The target is the small CPxCG-related zinc finger protein from Halobacteria.

Target sequence: MPDDGDAELAKKPRAGVVTCPSCDLHVAVAEPNDAVELYRRHANVTGHDVEWERVAFGAEAESDDVKEALIELGEDHPDGVELGRLAAALTDNGVAIGETLDAVRDLRMSGEIYEPRDDHVLAV

Starting minibinder: MTKEEIIEEVIEYGMKNNLMSSELGGYLAKLMKENGFSSDKDLFEAWDEVEKRYKKKRKEKFKKQ

The two are predicted to dock like this:
Amino acid sequence: MPDDGDAELAKKPRAGVVTCPSCDLHVAVAEPNDAVELYRRHANVTGHDVEWERVAFGAEAESDDVKEALIELGEDHPDGVELGRLAAALTDNGVAIGETLDAVRDLRMSGEIYEPRDDHVLAV
Amino acid sequence: MTKEEIIEEVIEYGMKNNLMSSELGGYLAKLMKENGFSSDKDLFEAWDEVEKRYKKKRKEKFKKQ
């Protein structure tokens, strides 16, 4: 029987898969911030993008605005929302990983959000 | 600048400006290329070292809060 091997990782509620449209990168990640670390490594070194192929971290946001999504997610994460969780929640709303990280930078520079823990954020 | 000097400069820059790791890559790549270290191997190695040291420093910073 043909088998979708990558789909087995995708069946887990806490798994995600990221890909690069410019090369053969295709990586399953077990935790949301693993995707952020992989994005940083791949994009910063090669200049290539990294996109979600599939996400199953259980985070959802109704807004496509990064600050609004963070406010929604922060209700359940009083010690900080992982950057990767924020990015995963926004991907179904058309916001790429890189766009999320850029918005986080801008919002932190304006003082609208802050980092209570390494690679976690909350709205001020 | 040597590779080590570049790595230390990027880490110092990030800590001084309270940057997240995602905000360091452009500056690292810029300094690496300006100093003749433009191969992907050099960039991956430097990035891995920056990330390792930077996360350690940030963990220490957050522990003291």

All structures and effects on binding described here are computational predictions, not measurements.

## Round 1: R58L

R58L, in the binder's third helix, is computed to be highly unfavorable. R58 forms salt bridges with target E115 and D118, despite lying near the target's positive R108. With leucine, the binder can no longer be placed reliably, which suggests that this acidic patch needs a positive partner. The starting design remains the running best.

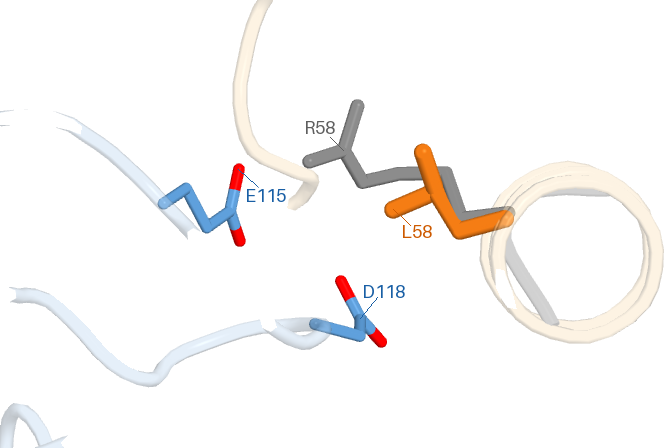
R58L overlaid on the earlier pose, with the old side chain gray, the new one orange, and target E115 and D118 blue. In every panel, a dashed line is a polar contact in that particular model; the text follows the consensus of the predictions, so the two can differ.

## Round 2: S22H

With S22H in the second helix, the modelled interaction gets stronger. Serine only rests against target R40, whereas histidine also hydrogen-bonds to it and reaches target L101. The larger polar ring seems able to serve a charged neighbor and a hydrophobic one together. Elsewhere, binder M20 gains contact with target V104 and binder W47 with target N44, while binder R58 loses its packing against target D118. S22H is carried forward.

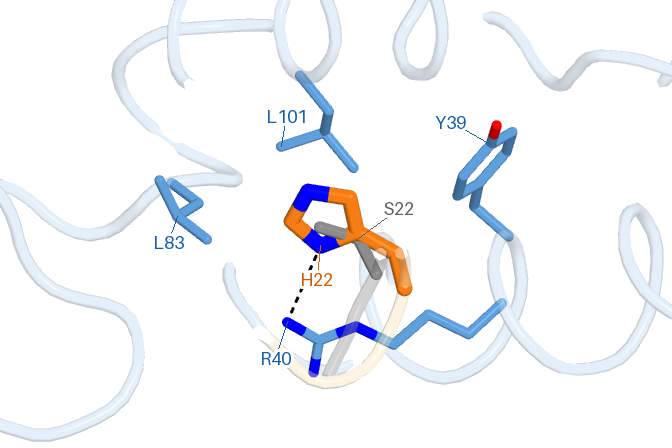
S22H among target Y39, R40, L83 and L101.

## Round 3: A29K

The predicted effect of A29K, further along the second helix, is positive. Alanine has no steady contact with the target, but lysine is long enough to donate a hydrogen bond to the backbone of target V45. The added reach probably extends the interface, and K29 joins the running best.

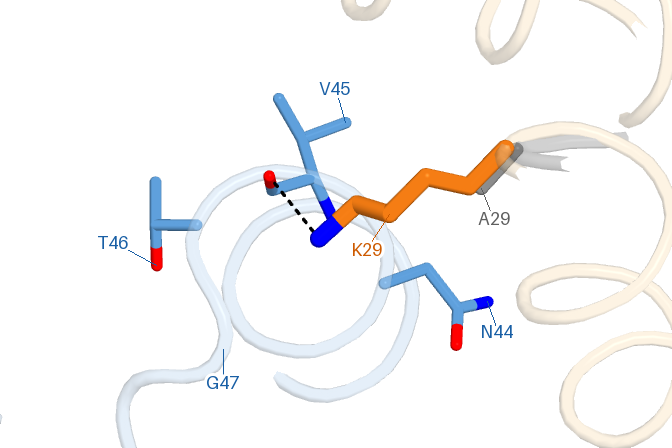
A29K beside target N44, V45, T46 and G47.

## Round 4: M20Q

Predicted binding is much weaker with M20Q, in the loop before the second helix. Methionine nestles among target L83, V104, R108 and E115. Glutamine is similar in length but ends in a polar amide, a likely mismatch for the leucine and valine, and the variant finds no dependable binding position. M20 stays.

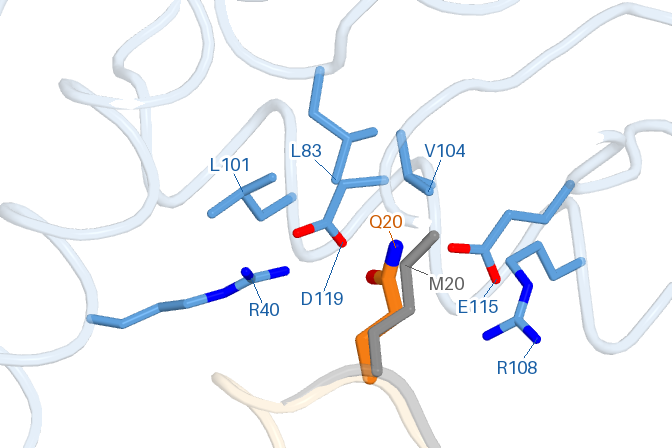
M20Q superimposed on the earlier pose, with target residues including L83, V104, R108 and E115.

## Round 5: M20D

M20D, at the same loop position, is expected to give a far weaker binder. Again, methionine's contacts give way to an uncertain placement. Aspartate is short, and its charge is costly to remove from water. Together with glutamine, it suggests that this site depends on hydrophobic packing, even with target R108 nearby. The swap is discarded.

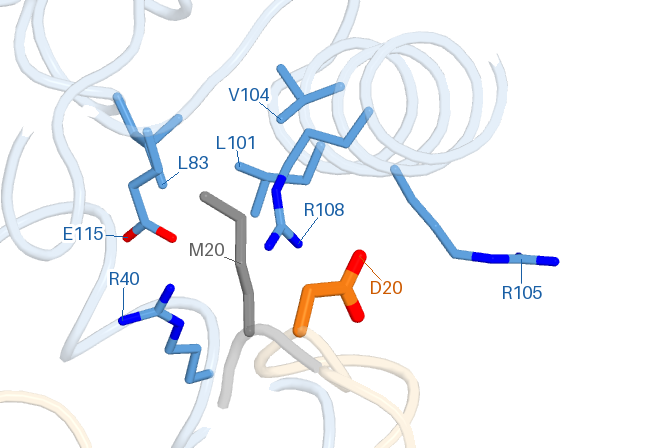
M20D laid onto the earlier pose, near target L83, L101, V104 and R108.

## Round 6: F62R

F62R, near the end of the third helix, has a strongly negative predicted effect. Phenylalanine lies across the target loop made of E115, P116, R117 and D118. Arginine forms salt bridges with E115 and D118 and a hydrogen bond to the E115 backbone, but keeps the packing only at R117. The new polar contacts, which must compete with water, apparently cannot replace a broad aromatic face. F62 is retained.

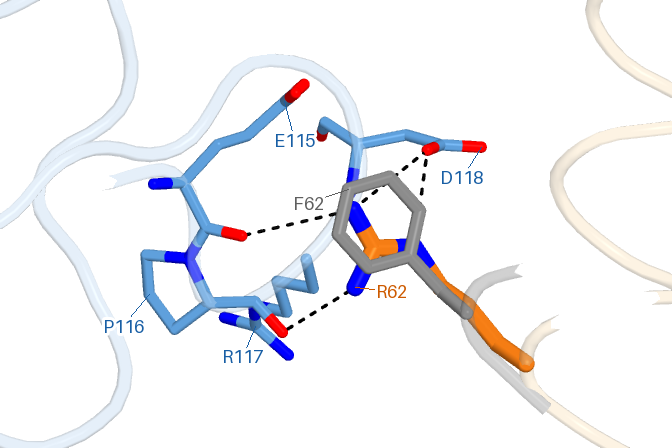
F62R against target E115, P116, R117 and D118.

## Round 7: D48E

The modelled interaction gets weaker with D48E in the third helix. Both acids form a salt bridge with target R41, but in the variant, binder K29 and L43 lose their contacts with target V45. Fitting an extra methylene into the same bridge may nudge the neighboring surfaces apart. The running best keeps D48.

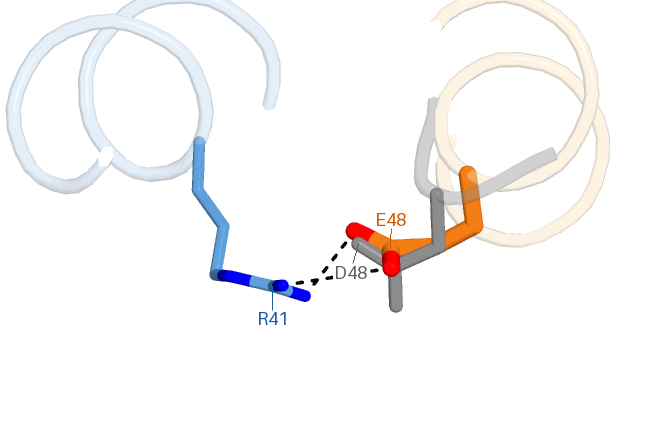
D48E next to target R41.

## Round 8: E51V

E51V, also in the third helix, is computed to be unfavorable. Glutamate and valine each merely graze target E37, so the contacts do not explain the result. Valine's branched side chain is generally less suited to a helix, which might contribute. The binder keeps E51.

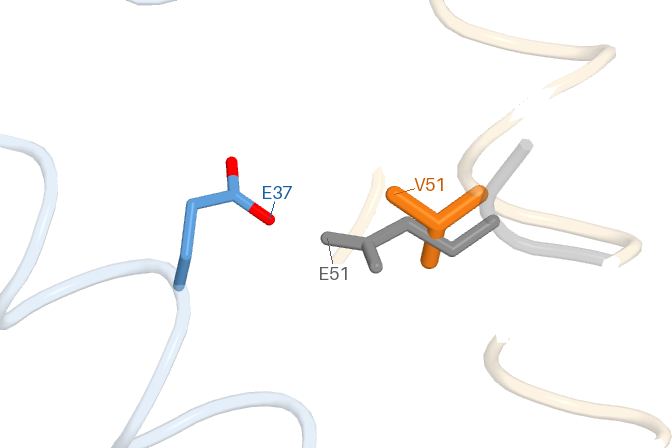
E51V near target E37.

## Round 9: F44Y

Predicted binding is stronger with F44Y, earlier in the third helix. Tyrosine sits against target R41 and V45 just as phenylalanine does, and no new contact accounts for the gain. Its hydroxyl may suit the partly polar surroundings while the ring preserves the fit. Y44 becomes part of the running best.

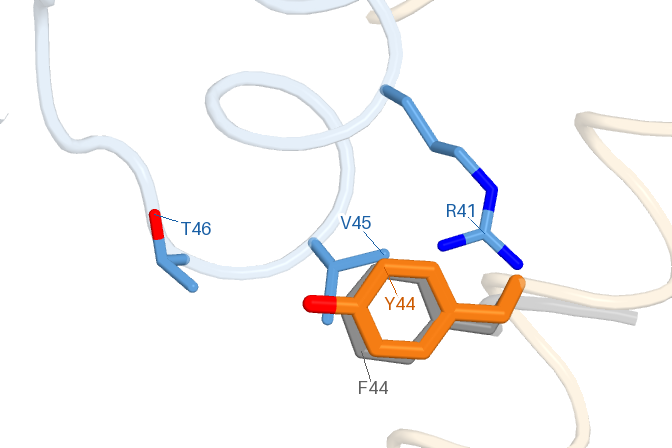
F44Y with target R41, V45 and T46.

## Round 10: Y44W

Changing that position again with Y44W makes the modelled interaction much weaker. Tryptophan still touches target R41 and V45, so the partners alone offer no explanation. Since phenylalanine and tyrosine both fare better, the site plausibly fits a single ring more comfortably than a fused pair. Y44 stays.

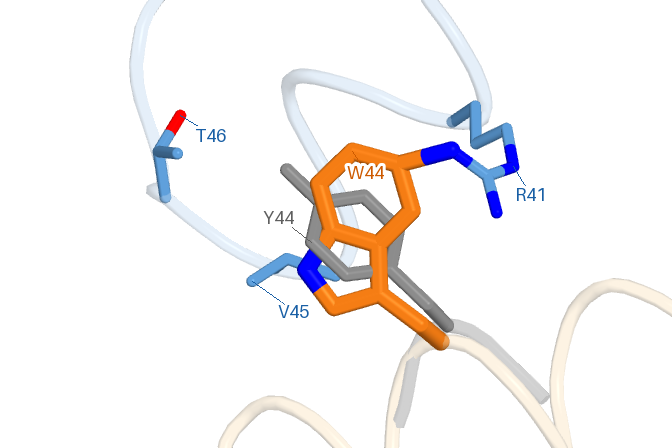
Y44W alongside target R41, V45 and T46.

## Round 11: K29R

K29R, in the second helix, is computed to be very unfavorable. In the current running best, lysine only brushes target N44 and V45, so its earlier hydrogen bond is not a fixed feature. Arginine leans on target N44 and hydrogen-bonds to the backbone of target A43 and N44. These added contacts leave the loss unexplained, though the broad guanidinium group may be harder to accommodate than lysine's small tip. K29 is kept.

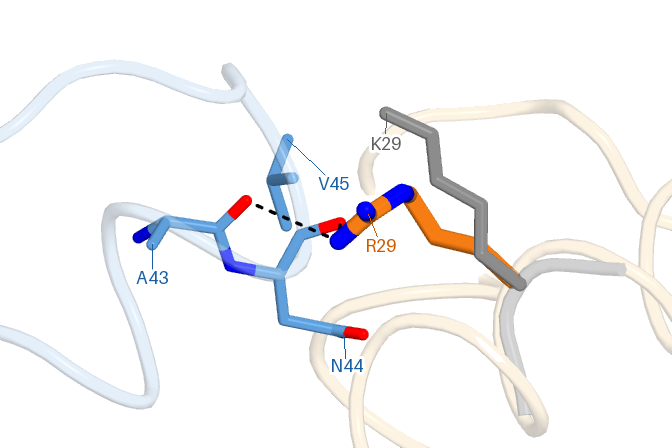
K29R beside target A43, N44 and V45.

## Round 12: L28F

The design with L28F in the second helix is expected to be a stronger binder. Leucine makes no consistent target contact, whereas phenylalanine meets target N44, and neighboring binder K29 now settles against N44 too. A flat ring can lie against an asparagine side chain, and the closer packing around this one probably supplies the gain. F28 is carried forward.

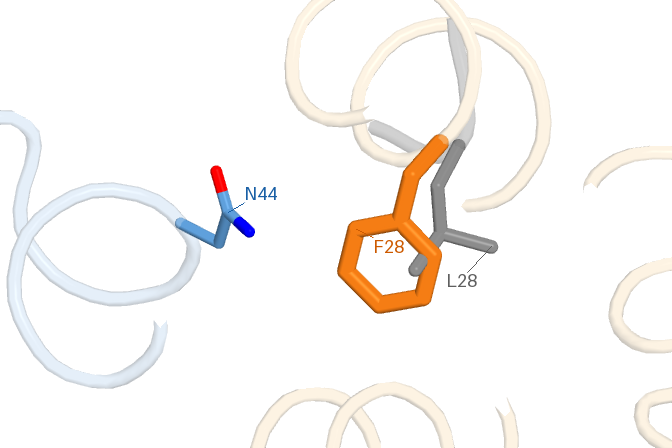
L28F next to target N44.

## Round 13: H22S

H22S restores the original serine in the second helix, and the predicted effect is negative. Histidine at this stage touches target R40 and L101 and hydrogen-bonds to the L101 backbone. Serine hydrogen-bonds to R40 and still touches L101, but lacks the backbone bond and the packing against R40. As in round 2, the ring appears to fill this space better, and H22 stays.

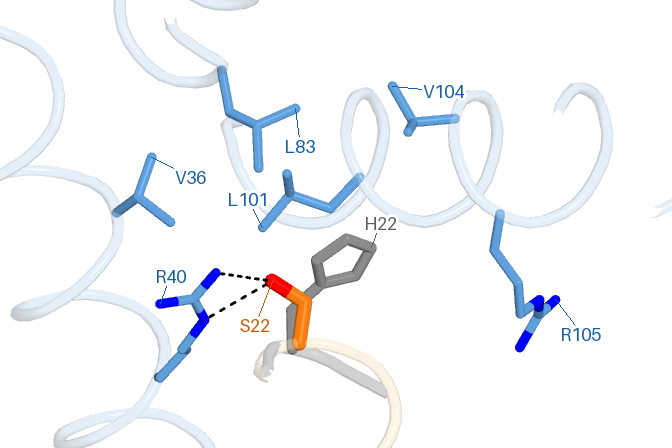
H22S among target residues including R40, L83, L101 and V104.

## Round 14: N18Q

Predicted binding is essentially unchanged by N18Q, in the loop before the second helix. Both residues hydrogen-bond to target R108 through their own backbone, which likely explains why a longer side chain matters so little. The running best retains N18.

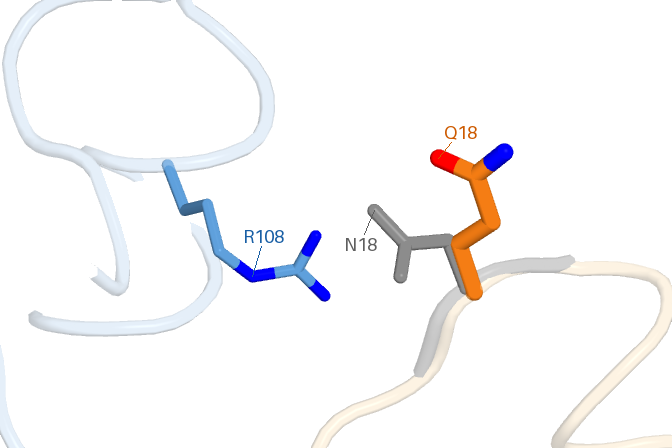
N18Q near target R108.

## Round 15: W47D

W47D, in the third helix, has a large negative predicted effect. Tryptophan spreads over target R40, R41 and N44. Aspartate forms a salt bridge with R40 and both touches and hydrogen-bonds to N44, but covers much less surface. Although binder E51 gains contact with target R40, binder S21 and H22 lose theirs, and H22 loses its bond to the target L101 backbone. The large ring seems to support the surrounding interface as well as its own patch, and W47 is kept.

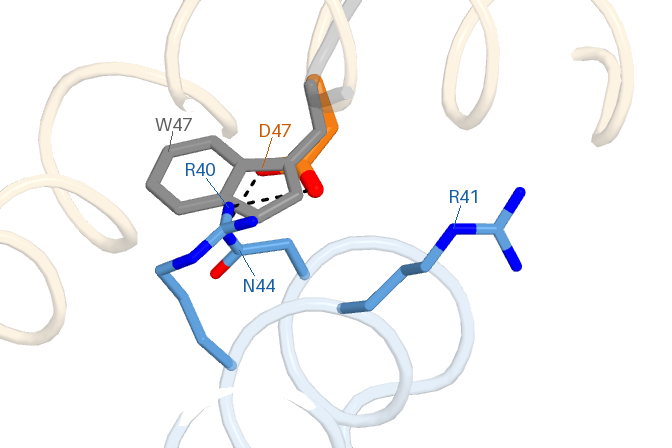
W47D with target R40, R41 and N44.

## Round 16: E23R

With the charge reversal E23R in the second helix, the modelled interaction gets far weaker. Glutamate lies along target R105 and forms a salt bridge with target R108, both of which would probably repel an arginine. The variant docks differently, with R23 hydrogen-bonding to target T19, pairing with the target's E51 and touching target E53. These contacts belong to another arrangement and do not reinforce the original interface. E23 stays.

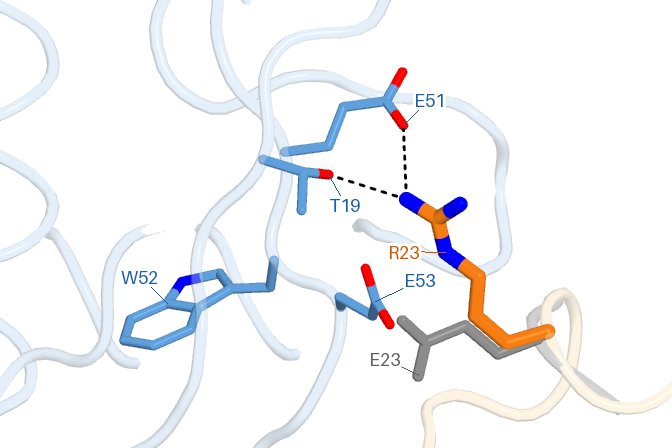
E23R with the old binder laid onto the new pose, near target T19, E51, W52 and E53.

## Round 17: E23D

E23D shortens the same side chain while keeping its charge, and predicted binding is weaker. Aspartate still touches target R105, but its salt bridge moves from target R108 to R105. The loss is smaller than with arginine, suggesting that negative charge matters most and that the reach to R108 adds to it. The swap is not adopted.

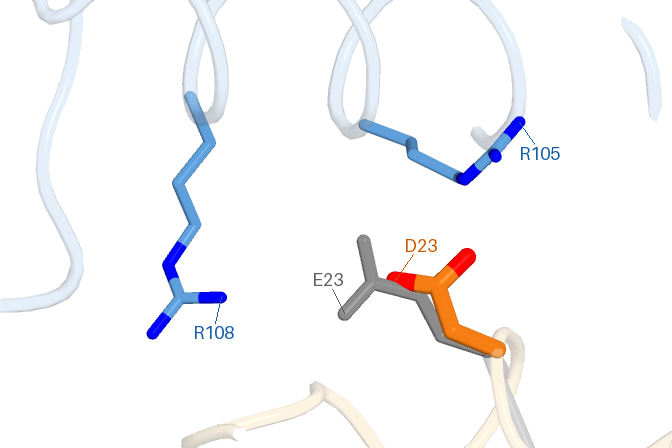
E23D beside target R105 and R108.

## Round 18: E51K

E51K, in the third helix, is computed to be strongly unfavorable. In the running best, binder E51 now forms a salt bridge with target R40 while sitting close to the like-charged target E37. Lysine could in principle pair with E37, but no reliable complex emerges. It may instead be repelled by R40, and since valine also fares worse, glutamate looks the best suited of those tried. The binder's E51 remains.

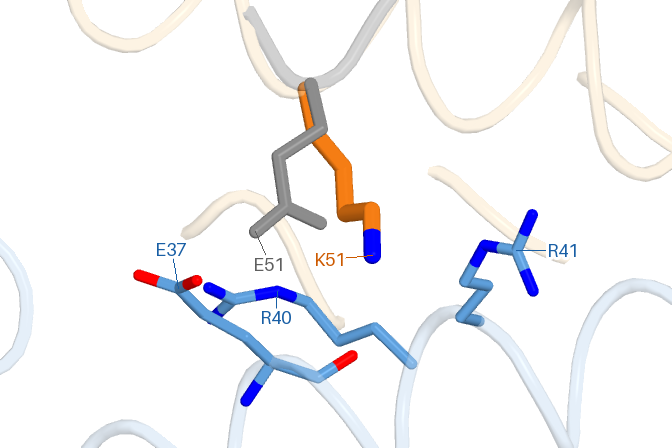
E51K overlaid on the earlier pose, with target E37, R40 and R41.

## What the predictions favor

The best design overall carries S22H/L28F/A29K/F44Y. Its interface is modelled with confidence, and it is expected to be a much stronger binder than the starting design.

Final sequence: MTKEEIIEEVIEYGMKNNLMSHELGGYFKKLMKENGFSSDKDLYEAWDEVEKRYKKKRKEKFKKQ

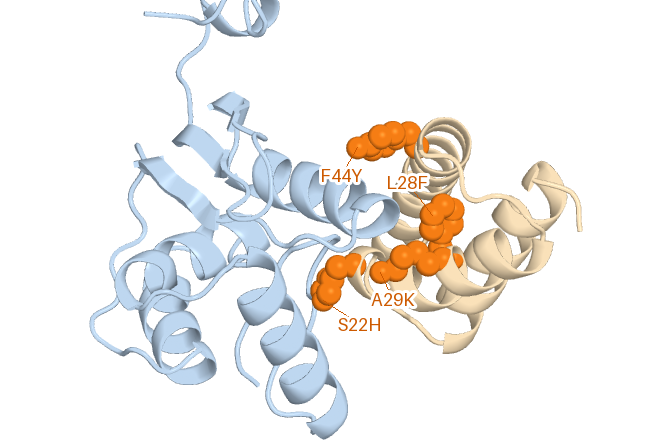
The whole final complex, with the target pale blue, the binder pale orange and the side chains of S22H/L28F/A29K/F44Y as orange spheres.

Along the target helix bearing R40, R41, N44 and V45, the predictions favor aromatic side chains of the appropriate size: tryptophan at binder position 47, tyrosine at 44 and phenylalanine at 28, with lysine alongside at 29. They also favor a hydrophobic methionine at binder position 20 against target L83 and V104, a histidine at 22 spanning target R40 and L101, and a phenylalanine at 62 across the target loop from E115 to D118.

Around this packing, the preferred charges complement the target's. Binder E23 reaches target R108, binder D48 pairs with target R41, binder E51 with target R40, and binder R58 with target E115 and D118. Length counts too, with glutamate preferred at 23 and aspartate at 48. Binder position 18 acts through its backbone and accepts either asparagine or glutamine.

The predictions argue against polar replacements for binder M20, against trading the rings of W47 or F62 for salt bridges, and against removing or reversing the paired charges. They also disfavor tryptophan at binder position 44 and arginine at 29, where a seemingly conservative swap keeps or adds contacts yet greatly weakens the modelled interaction.